# Side-chain swaps in a nanobody against a Rieske domain protein

The target was a Rieske domain-containing protein from unclassified candidate division Zixibacteria.

Target sequence, possibly a single domain of the protein: MSNFITVAKTQELKPGFIRSFQVKGKSIALYNCNGKFYATSNICQHEGGFLDEGELTGNVIMCPLHGWEYNVETGECLTAPGADLRTYSLQIVGDEIQIAVE

Starting nanobody (the binder), numbered sequentially along the chain like the target: QVQLQESGGGLVQAGGSLRLSCAASGYTVGDYLNGWYRQAPGKEREFVAAIENDGYTYYADSVKGRFTISRDNAKNTVYLQMNSLKPEDTAVYYCAAFIGLRGSDPYWGQGTQVTVSS

Modelled complex:
């Protein structure tokens, strides 16, 4: 059922950095947290800020608009309980980062 | 080529309703992220609502519960139903289509004016 799509290579995204991309009608943010990769919706639940433009500290992304914070591994909104991000399954095959969006 | 044409704006009393339409051509609205943004005079363009290919929606807090984004794939059109309008909703409303590989540079419509009188 899941359709994994290669979106980047591991060397293309350094630790502490974020890259966004469009796939299957979704804006998705890809995070490198100390060598571990995670994927969430790129759209903040508060005011639609783009999370790839925010500040990543450890596993926490802070939206650039109003500072809402999320755990990128779980999607949990740390600022407003219940306003969690969509998260996406991710796998590493060789040096390819692949994300399932269906 | 991608084109977006907004319509449905106008003058409405506070508490009233309007429905905006965004007629799209050059792409299929149901396959892409589409959104509505607005810009009041002297302010930056701000997010209002977005809808993903599978119908998942996002709303700015200021419009949650009052505005509904939807689409009609047969008409290739995106809608914004605006209820309980307030004077602070006064703005030019823009349709956006996120078709490119990178997500921060959408195609924009020309905008439609919404004016809410108190």
């Amino acid at each position: 059922m899941s359709n994994f799509i290669t979106v980047a290579k591991t060397q293309e995204l350094k630790p502490g950095f974020i890259r966004s991309f469009q796939v299957k009608g979704k804006s998705i943010a890809l995070y490198n947290c100390n060598g571990k990769f995670y994927a969430t919706s790129n759209i903040c639940q508060h005011e639609g800020g783009f999370l790839d433009e925010g500040e990543l500290t450890g596993n926490v992304i802070m939206c650039p608009l109003h500072g809402w914070e999320y755990n990128v591994e779980t999607g949990e909104c740390l600022t407003a309980p219940g306003a969690d991000l969509r998260t996406y399954s991710l796998q590493i095959v060789g040096d390819e980062i692949q994300i399932a969006v269906e | 080529q991608v084109q977006l044409q907004e319509s449905g704006g106008g003058l409405v009393q506070a508490g009233g309703s309007l429905r905006l339409s965004c007629a799209a051509s050059g792409y299929t609205v149901g396959d892409y992220l589409n959104g509505w943004y607005r810009q009041a005079p002297g302010k930056e363009r701000e997010f209002v609502a977005a809808i993903e290919n599978d119908g998942y929606t996002y709303y700015a807090d200021s419009v949650k519960g009052r505005f509904t984004i939807s689409r009609d794939n047969a008409k290739n059109t995106v809608y914004l139903q605006m209820n309980s309008l307030k004077p602070e909703d006064t703005a030019v409303y823009y349709c956006a289509a996120f078709i490119g590989l990178r997500g921060s540079d959408p195609y924009w419509g020309q905008g439609t004016q919404v004016t809410v009188s108190s």

All structures here were modelled, and every statement about binding is a prediction drawn from a computed interface, not a measurement.

## 1. Y58→Q

The first candidate changed Y58 in the binder's CDR2. This tyrosine hydrogen-bonded to target S41 and lay against target I43 and Q45.

Computed binding went down sharply from the starting design, which remained the current lead. No reliable binding arrangement emerged. Glutamine can hydrogen-bond, but it probably could not replace the ring's broad surface or the reach of its hydroxyl.

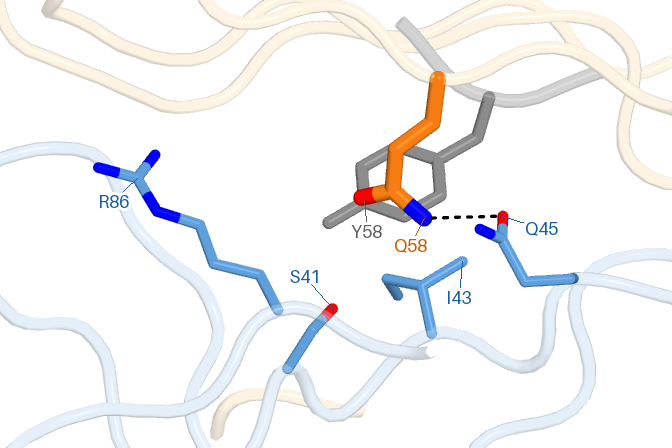
Y58→Q near target S41, I43 and Q45, with the old side chain gray, the new one orange and target residues blue. In every panel, a dashed line is a polar contact in that particular model; some don't hold up in repeat predictions, and the text doesn't count them.

## 2. Y58→H

The same tyrosine, with its contacts to target S41, I43 and Q45, became histidine.

This candidate scored far below the current lead and could not be placed with any certainty. Histidine is aromatic but smaller and more polar, so it may have covered I43 poorly and fallen short of S41.

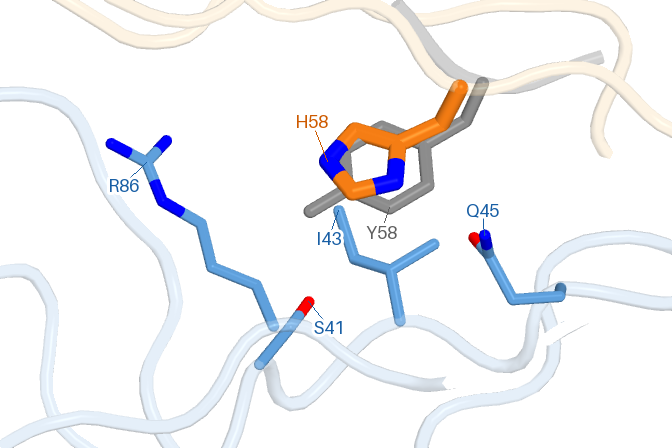
Y58→H beside target S41, I43 and Q45.

## 3. E52→Q

Binder E52, also in CDR2, rested against target K26 and formed salt bridges with both K26 and R86.

The calculation strongly disfavored the swap and gave no dependable model of the complex. Glutamine has nearly the shape of glutamate without the charge, which suggests that this basic patch needed an acidic partner.

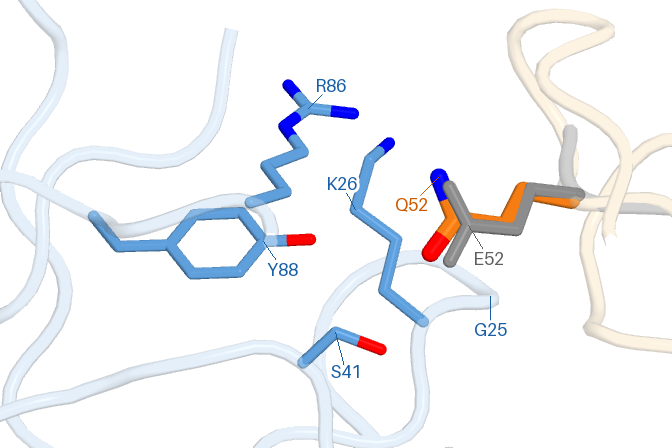
E52→Q with target K26, R86 and their neighbors.

## 4. L101→F

In CDR3, binder L101 touched the target through a backbone-to-backbone hydrogen bond with Q22.

Computed binding went up, and the candidate became the current lead. F101 kept that bond and added side-chain contact with target F21. Binder D31 and N53 also gained backbone hydrogen bonds with target G25. The larger ring probably reached a nonpolar surface that leucine had left unused.

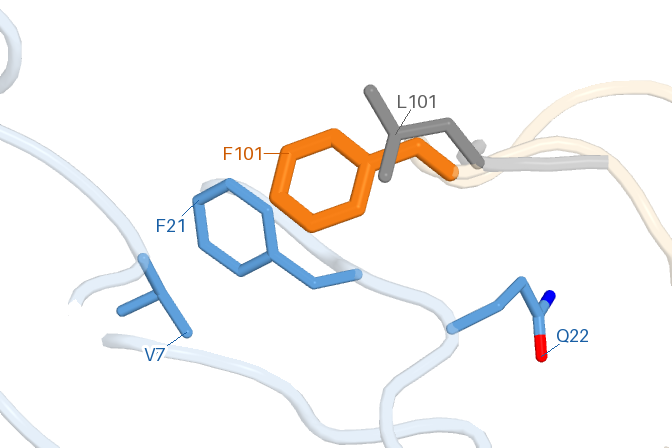
L101→F beside target V7, F21 and Q22.

## 5. Y56→F

Binder Y56, in CDR2, hydrogen-bonded to target Q45 and leaned on target R86. Phenylalanine is the same side chain without the hydroxyl.

The candidate scored far below the current lead, with no trustworthy placement on the target. Losing the bond to Q45 was a plausible cause, although the uncertain model could not confirm it.

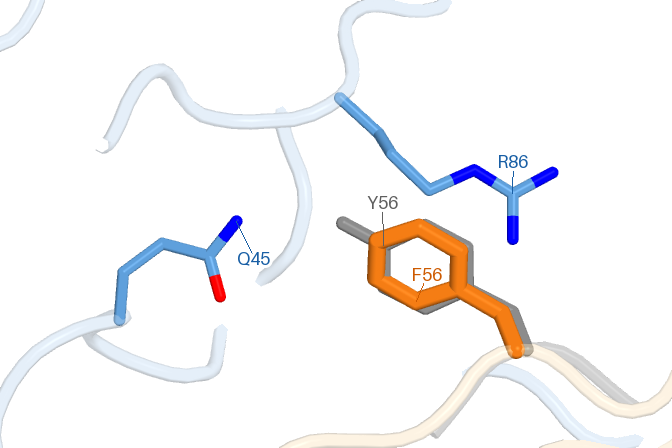
Y56→F with target Q45 and R86.

## 6. S104→T

Binder S104, in CDR3, had no consistent contact with the target.

The calculation favored threonine, which joined F101 in the current lead. T104 sat against target F50. Its extra methyl group probably supplied a small nonpolar surface for that ring while preserving the hydroxyl.

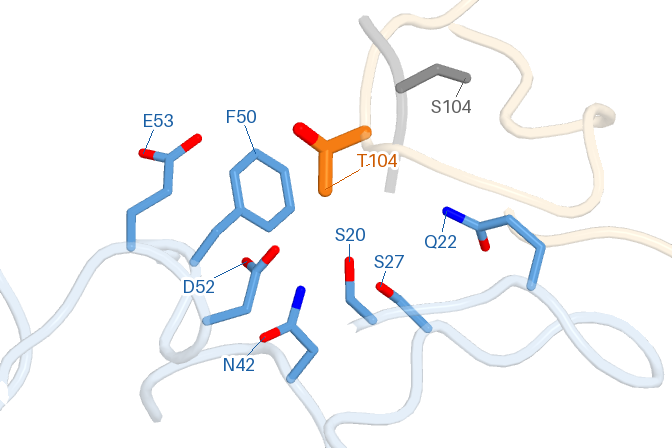
S104→T among target residues including Q22, N42 and F50.

## 7. L33→A

Binder L33, in CDR1, made a hydrophobic contact with target I43.

With alanine, computed binding went down steeply and the complex had no well-defined arrangement. Cutting leucine back to a methyl group likely left a gap beside I43, the same residue that binder Y58 helped to cover.

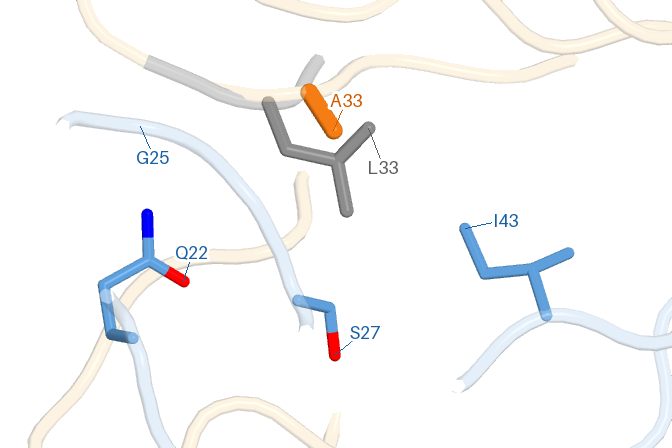
L33→A near target S27 and I43.

## 8. Y56→W + G100→D

Binder Y56 bonded to target Q45 and lay along target R86, while G100 in CDR3 only grazed target Q22.

The pair scored about level with the current lead and was not carried forward. W56 stayed against R86 without the Q45 bond, D100 remained peripheral, and binder F98 gained contact with Q22. The larger ring may have made up for the missing bond, or the two swaps may have offset each other.

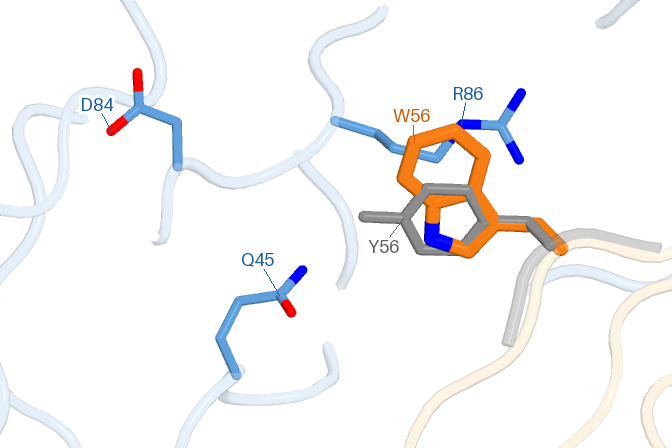
The Y56→W swap with target Q45, D84 and R86.

## 9. D31→R

Binder D31, in CDR1, shared a backbone hydrogen bond with target G25. Arginine reversed the side chain's charge.

The calculation disfavored this by a wide margin. R31 kept the backbone bond, while binder R102 lost a contact with target R19. These contacts did not explain so large a drop. Added positive charge facing a target region that carries K24 and K26 was one possible cause.

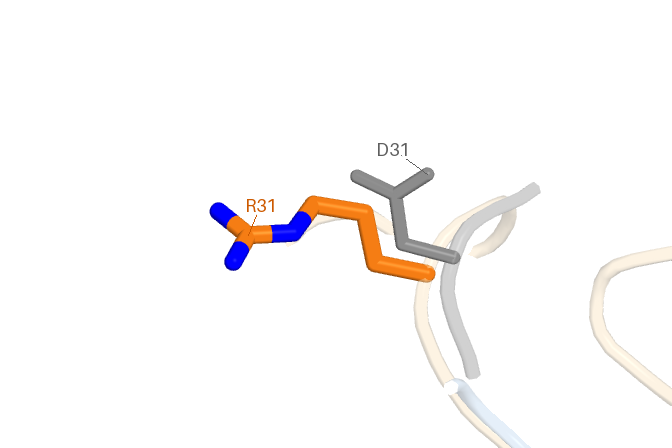
D31→R, with no target residue close enough to be drawn.

## 10. F98→T + T104→V

Binder F98 and T104, both in CDR3, each rested against target F50.

The candidate scored far below the current lead. T98 touched target Q22 instead, V104 made no lasting contact, and binder G103 lost a backbone hydrogen bond to Q22. Losing the hold on F50 was the likely cost, though neither swap could be blamed individually.

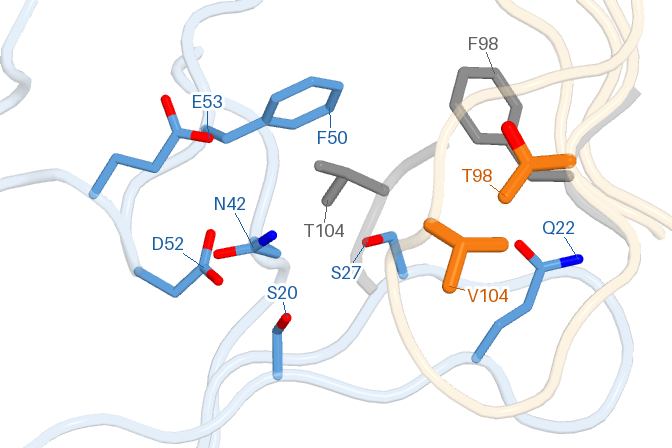
F98→T + T104→V among target residues including Q22 and F50.

## 11. F101→I

In the current lead, binder F101 lay against target V7 and F21 and kept its backbone bond with Q22.

Computed binding went down. I101 retained the backbone bond but lost both side-chain contacts. Binder F98 gained a backbone hydrogen bond to Q22 as G103 lost one, and binder R102 left target R19. Like leucine before it, isoleucine seemed too small for this surface.

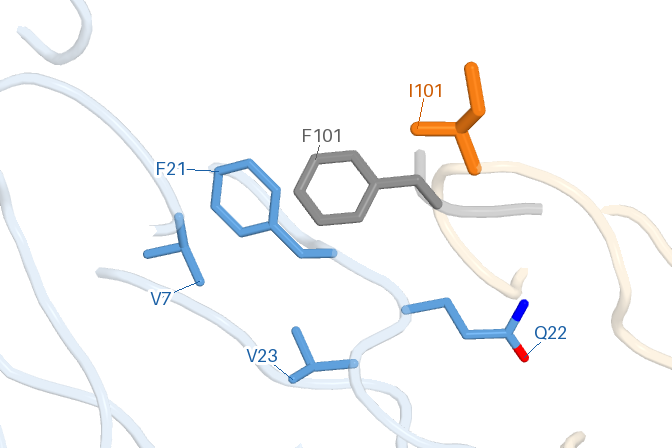
F101→I beside target V7, F21, Q22 and V23.

## 12. E52→D

Binder E52 now lay against target K26 and formed a salt bridge with R86. Aspartate keeps the charge on a chain one carbon shorter.

The swap was heavily disfavored by the calculation, and the binder's position was left unresolved. Together with the glutamine result, this suggested that the site needed both the negative charge and glutamate's reach.

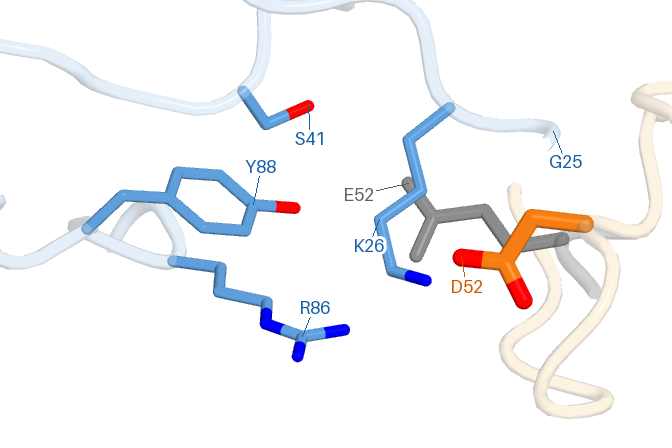
E52→D with target K26, R86 and their neighbors.

## 13. Y56→M

Methionine replaced the binder tyrosine that bonded to target Q45 and rested on R86.

Computed binding went down markedly, and no credible complex was obtained. Methionine has neither a hydroxyl nor a flat ring. Aromatic rings can stack on arginine's planar, charged end, which a flexible chain probably could not imitate.

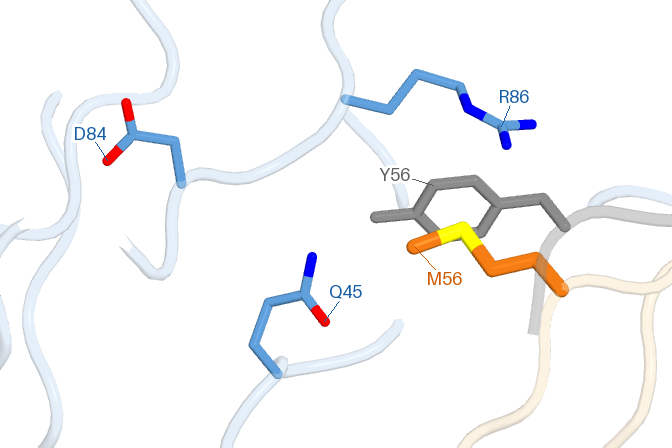
Y56→M with target Q45, D84 and R86.

## 14. Y56→F

Phenylalanine again replaced binder Y56, the partner of target Q45 and R86, this time in a design carrying T104.

It scored below the current lead, though less severely than before. The complex could now be modelled, and F56 stayed against R86 without the bond to Q45. The hydroxyl therefore appeared useful on a ring of this size.

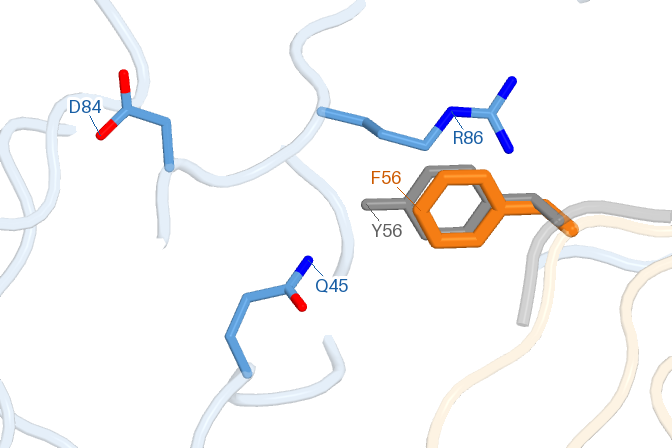
Y56→F beside target Q45, D84 and R86.

## 15. Y32→H + G100→Q

Binder Y32, in CDR1, only brushed target G25, and binder G100 was similarly marginal at target Q22.

The calculation strongly favored the pair, and both swaps entered the current lead. H32 and Q100 themselves still made little contact. However, binder F98 gained contact with Q22 and binder G103 formed a backbone hydrogen bond with target S20, while binder R102 lost its contact with target R19.

The benefit may have come indirectly, through a better-seated CDR3, since replacing glycine restricts a loop's flexibility. Neither swap was tested alone, so the credit belonged to the pair.

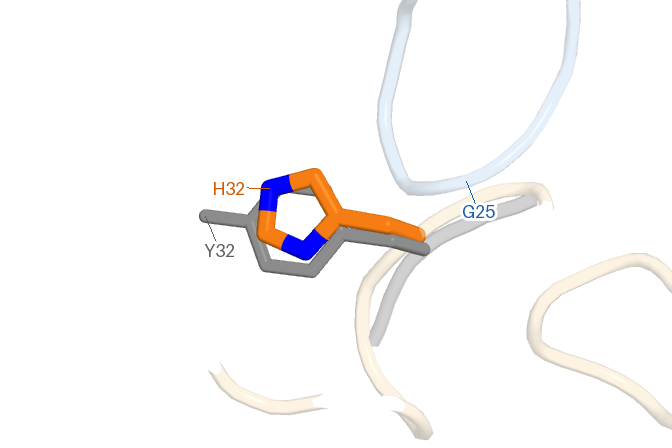
The Y32→H swap near target G25.

## 16. E52→R + Y58→F

Binder E52 formed salt bridges with target K26 and R86. Binder Y58 bonded to target S41 and covered I43 and Q45.

The candidate scored far below the current lead and yielded no convincing placement. Arginine would be expected to repel K26 and R86, and phenylalanine could not hydrogen-bond to S41. Either change might have been enough.

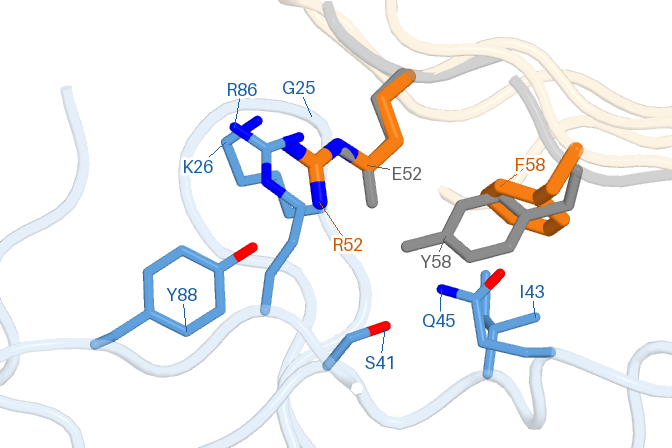
E52→R + Y58→F laid onto the earlier design's pose, with target K26, S41, I43, Q45 and R86.

## 17. D54→Y

Binder D54, in CDR2, shared the salt bridges to target K26 and R86 with binder E52.

Computed binding went down sharply, and the model of the complex was unreliable. Tyrosine removed a negative charge and added bulk. The remaining glutamate apparently could not compensate, although crowding may also have contributed.

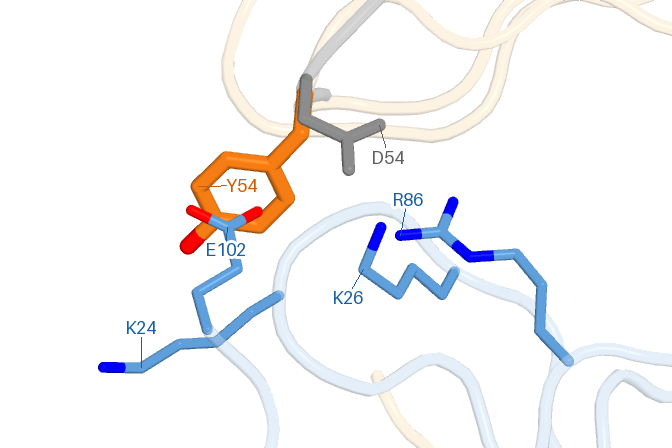
D54→Y laid onto the earlier design's pose, with target K24, K26, R86 and E102.

## 18. F101→I

Isoleucine was tried again at binder position 101, now alongside H32 and Q100. F101 still touched target V7 and F21 and bonded to the backbone of Q22.

The calculation disfavored it. Only the backbone bond survived at this position, with no contact changes elsewhere. That pointed more directly to the ring's contact with V7 and F21 as the source of its advantage.

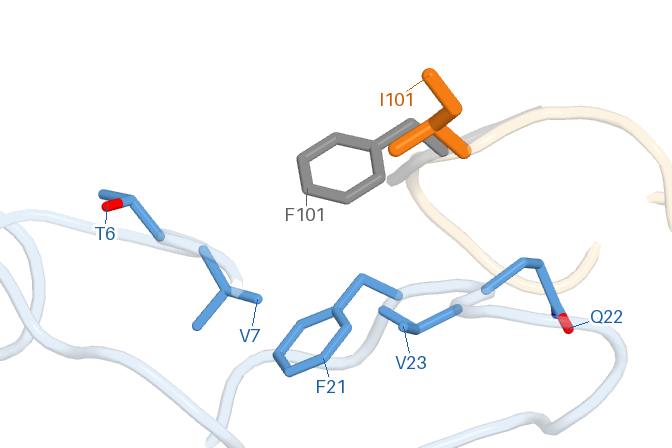
F101→I among target T6, V7, F21, Q22 and V23.

## 19. E52→W

Tryptophan replaced binder E52, the salt-bridge partner of target K26 and R86.

This scored far below the current lead, and no reliable bound arrangement was found. A large neutral ring probably both crowded the site and left its positive charges less well paired.

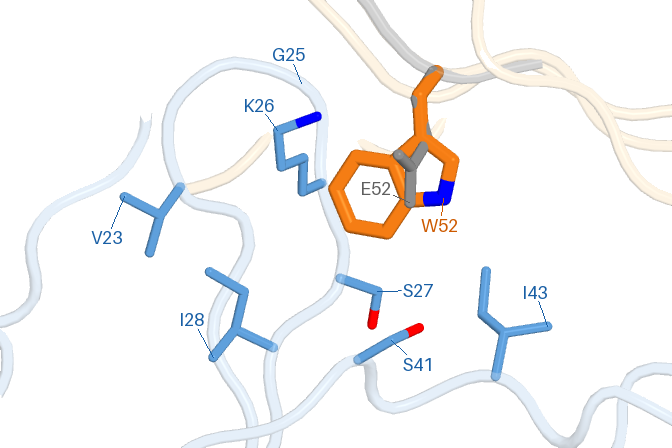
E52→W laid onto the earlier design's pose, with target residues including K26, S27 and I43.

## The best design

The best design was candidate 15, which carried Y32→H + G100→Q + L101→F + S104→T. It scored far above the starting nanobody, and its predicted interface was well defined.

Final sequence: QVQLQESGGGLVQAGGSLRLSCAASGYTVGDHLNGWYRQAPGKEREFVAAIENDGYTYYADSVKGRFTISRDNAKNTVYLQMNSLKPEDTAVYYCAAFIQFRGTDPYWGQGTQVTVSS

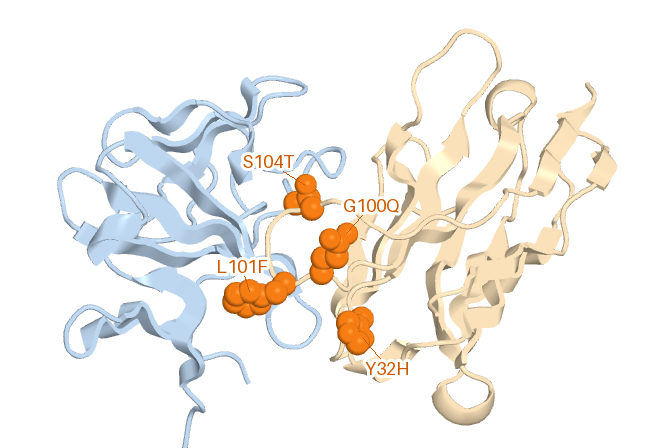
The final complex, with the target pale blue, the binder pale orange and the side chains that differ from the start as orange spheres.

## What this target wants from a binder

The predictions favored acidic side chains facing target K26 and R86: glutamate specifically at binder position 52, and aspartate at 54. They favored leucine at 33 against target I43, and tyrosine at 58, spanning target S41, I43 and Q45. At 56 they preferred tyrosine, with its ring on R86 and a hydrogen bond to Q45. Tryptophan was tolerated there in the one pairing tried.

In CDR3, the predictions favored phenylalanine at 101 against target V7 and F21, and F98 with T104 against target F50. Backbone hydrogen bonds to target S20, Q22 and G25 accompanied these contacts. H32 and Q100 were favored together despite hardly touching the target. Binder F47, N53, D61 and R102 also made contacts but were never varied.

The calculations argued against neutralizing or shortening E52, replacing D54 with a bulky neutral residue, placing arginine at 31, shrinking the side chains at 33, 58 or 101, and stripping the hydroxyl from Y56. Overall, they favored keeping the charged and aromatic contacts of CDR2 intact while refining the fit in and around CDR3.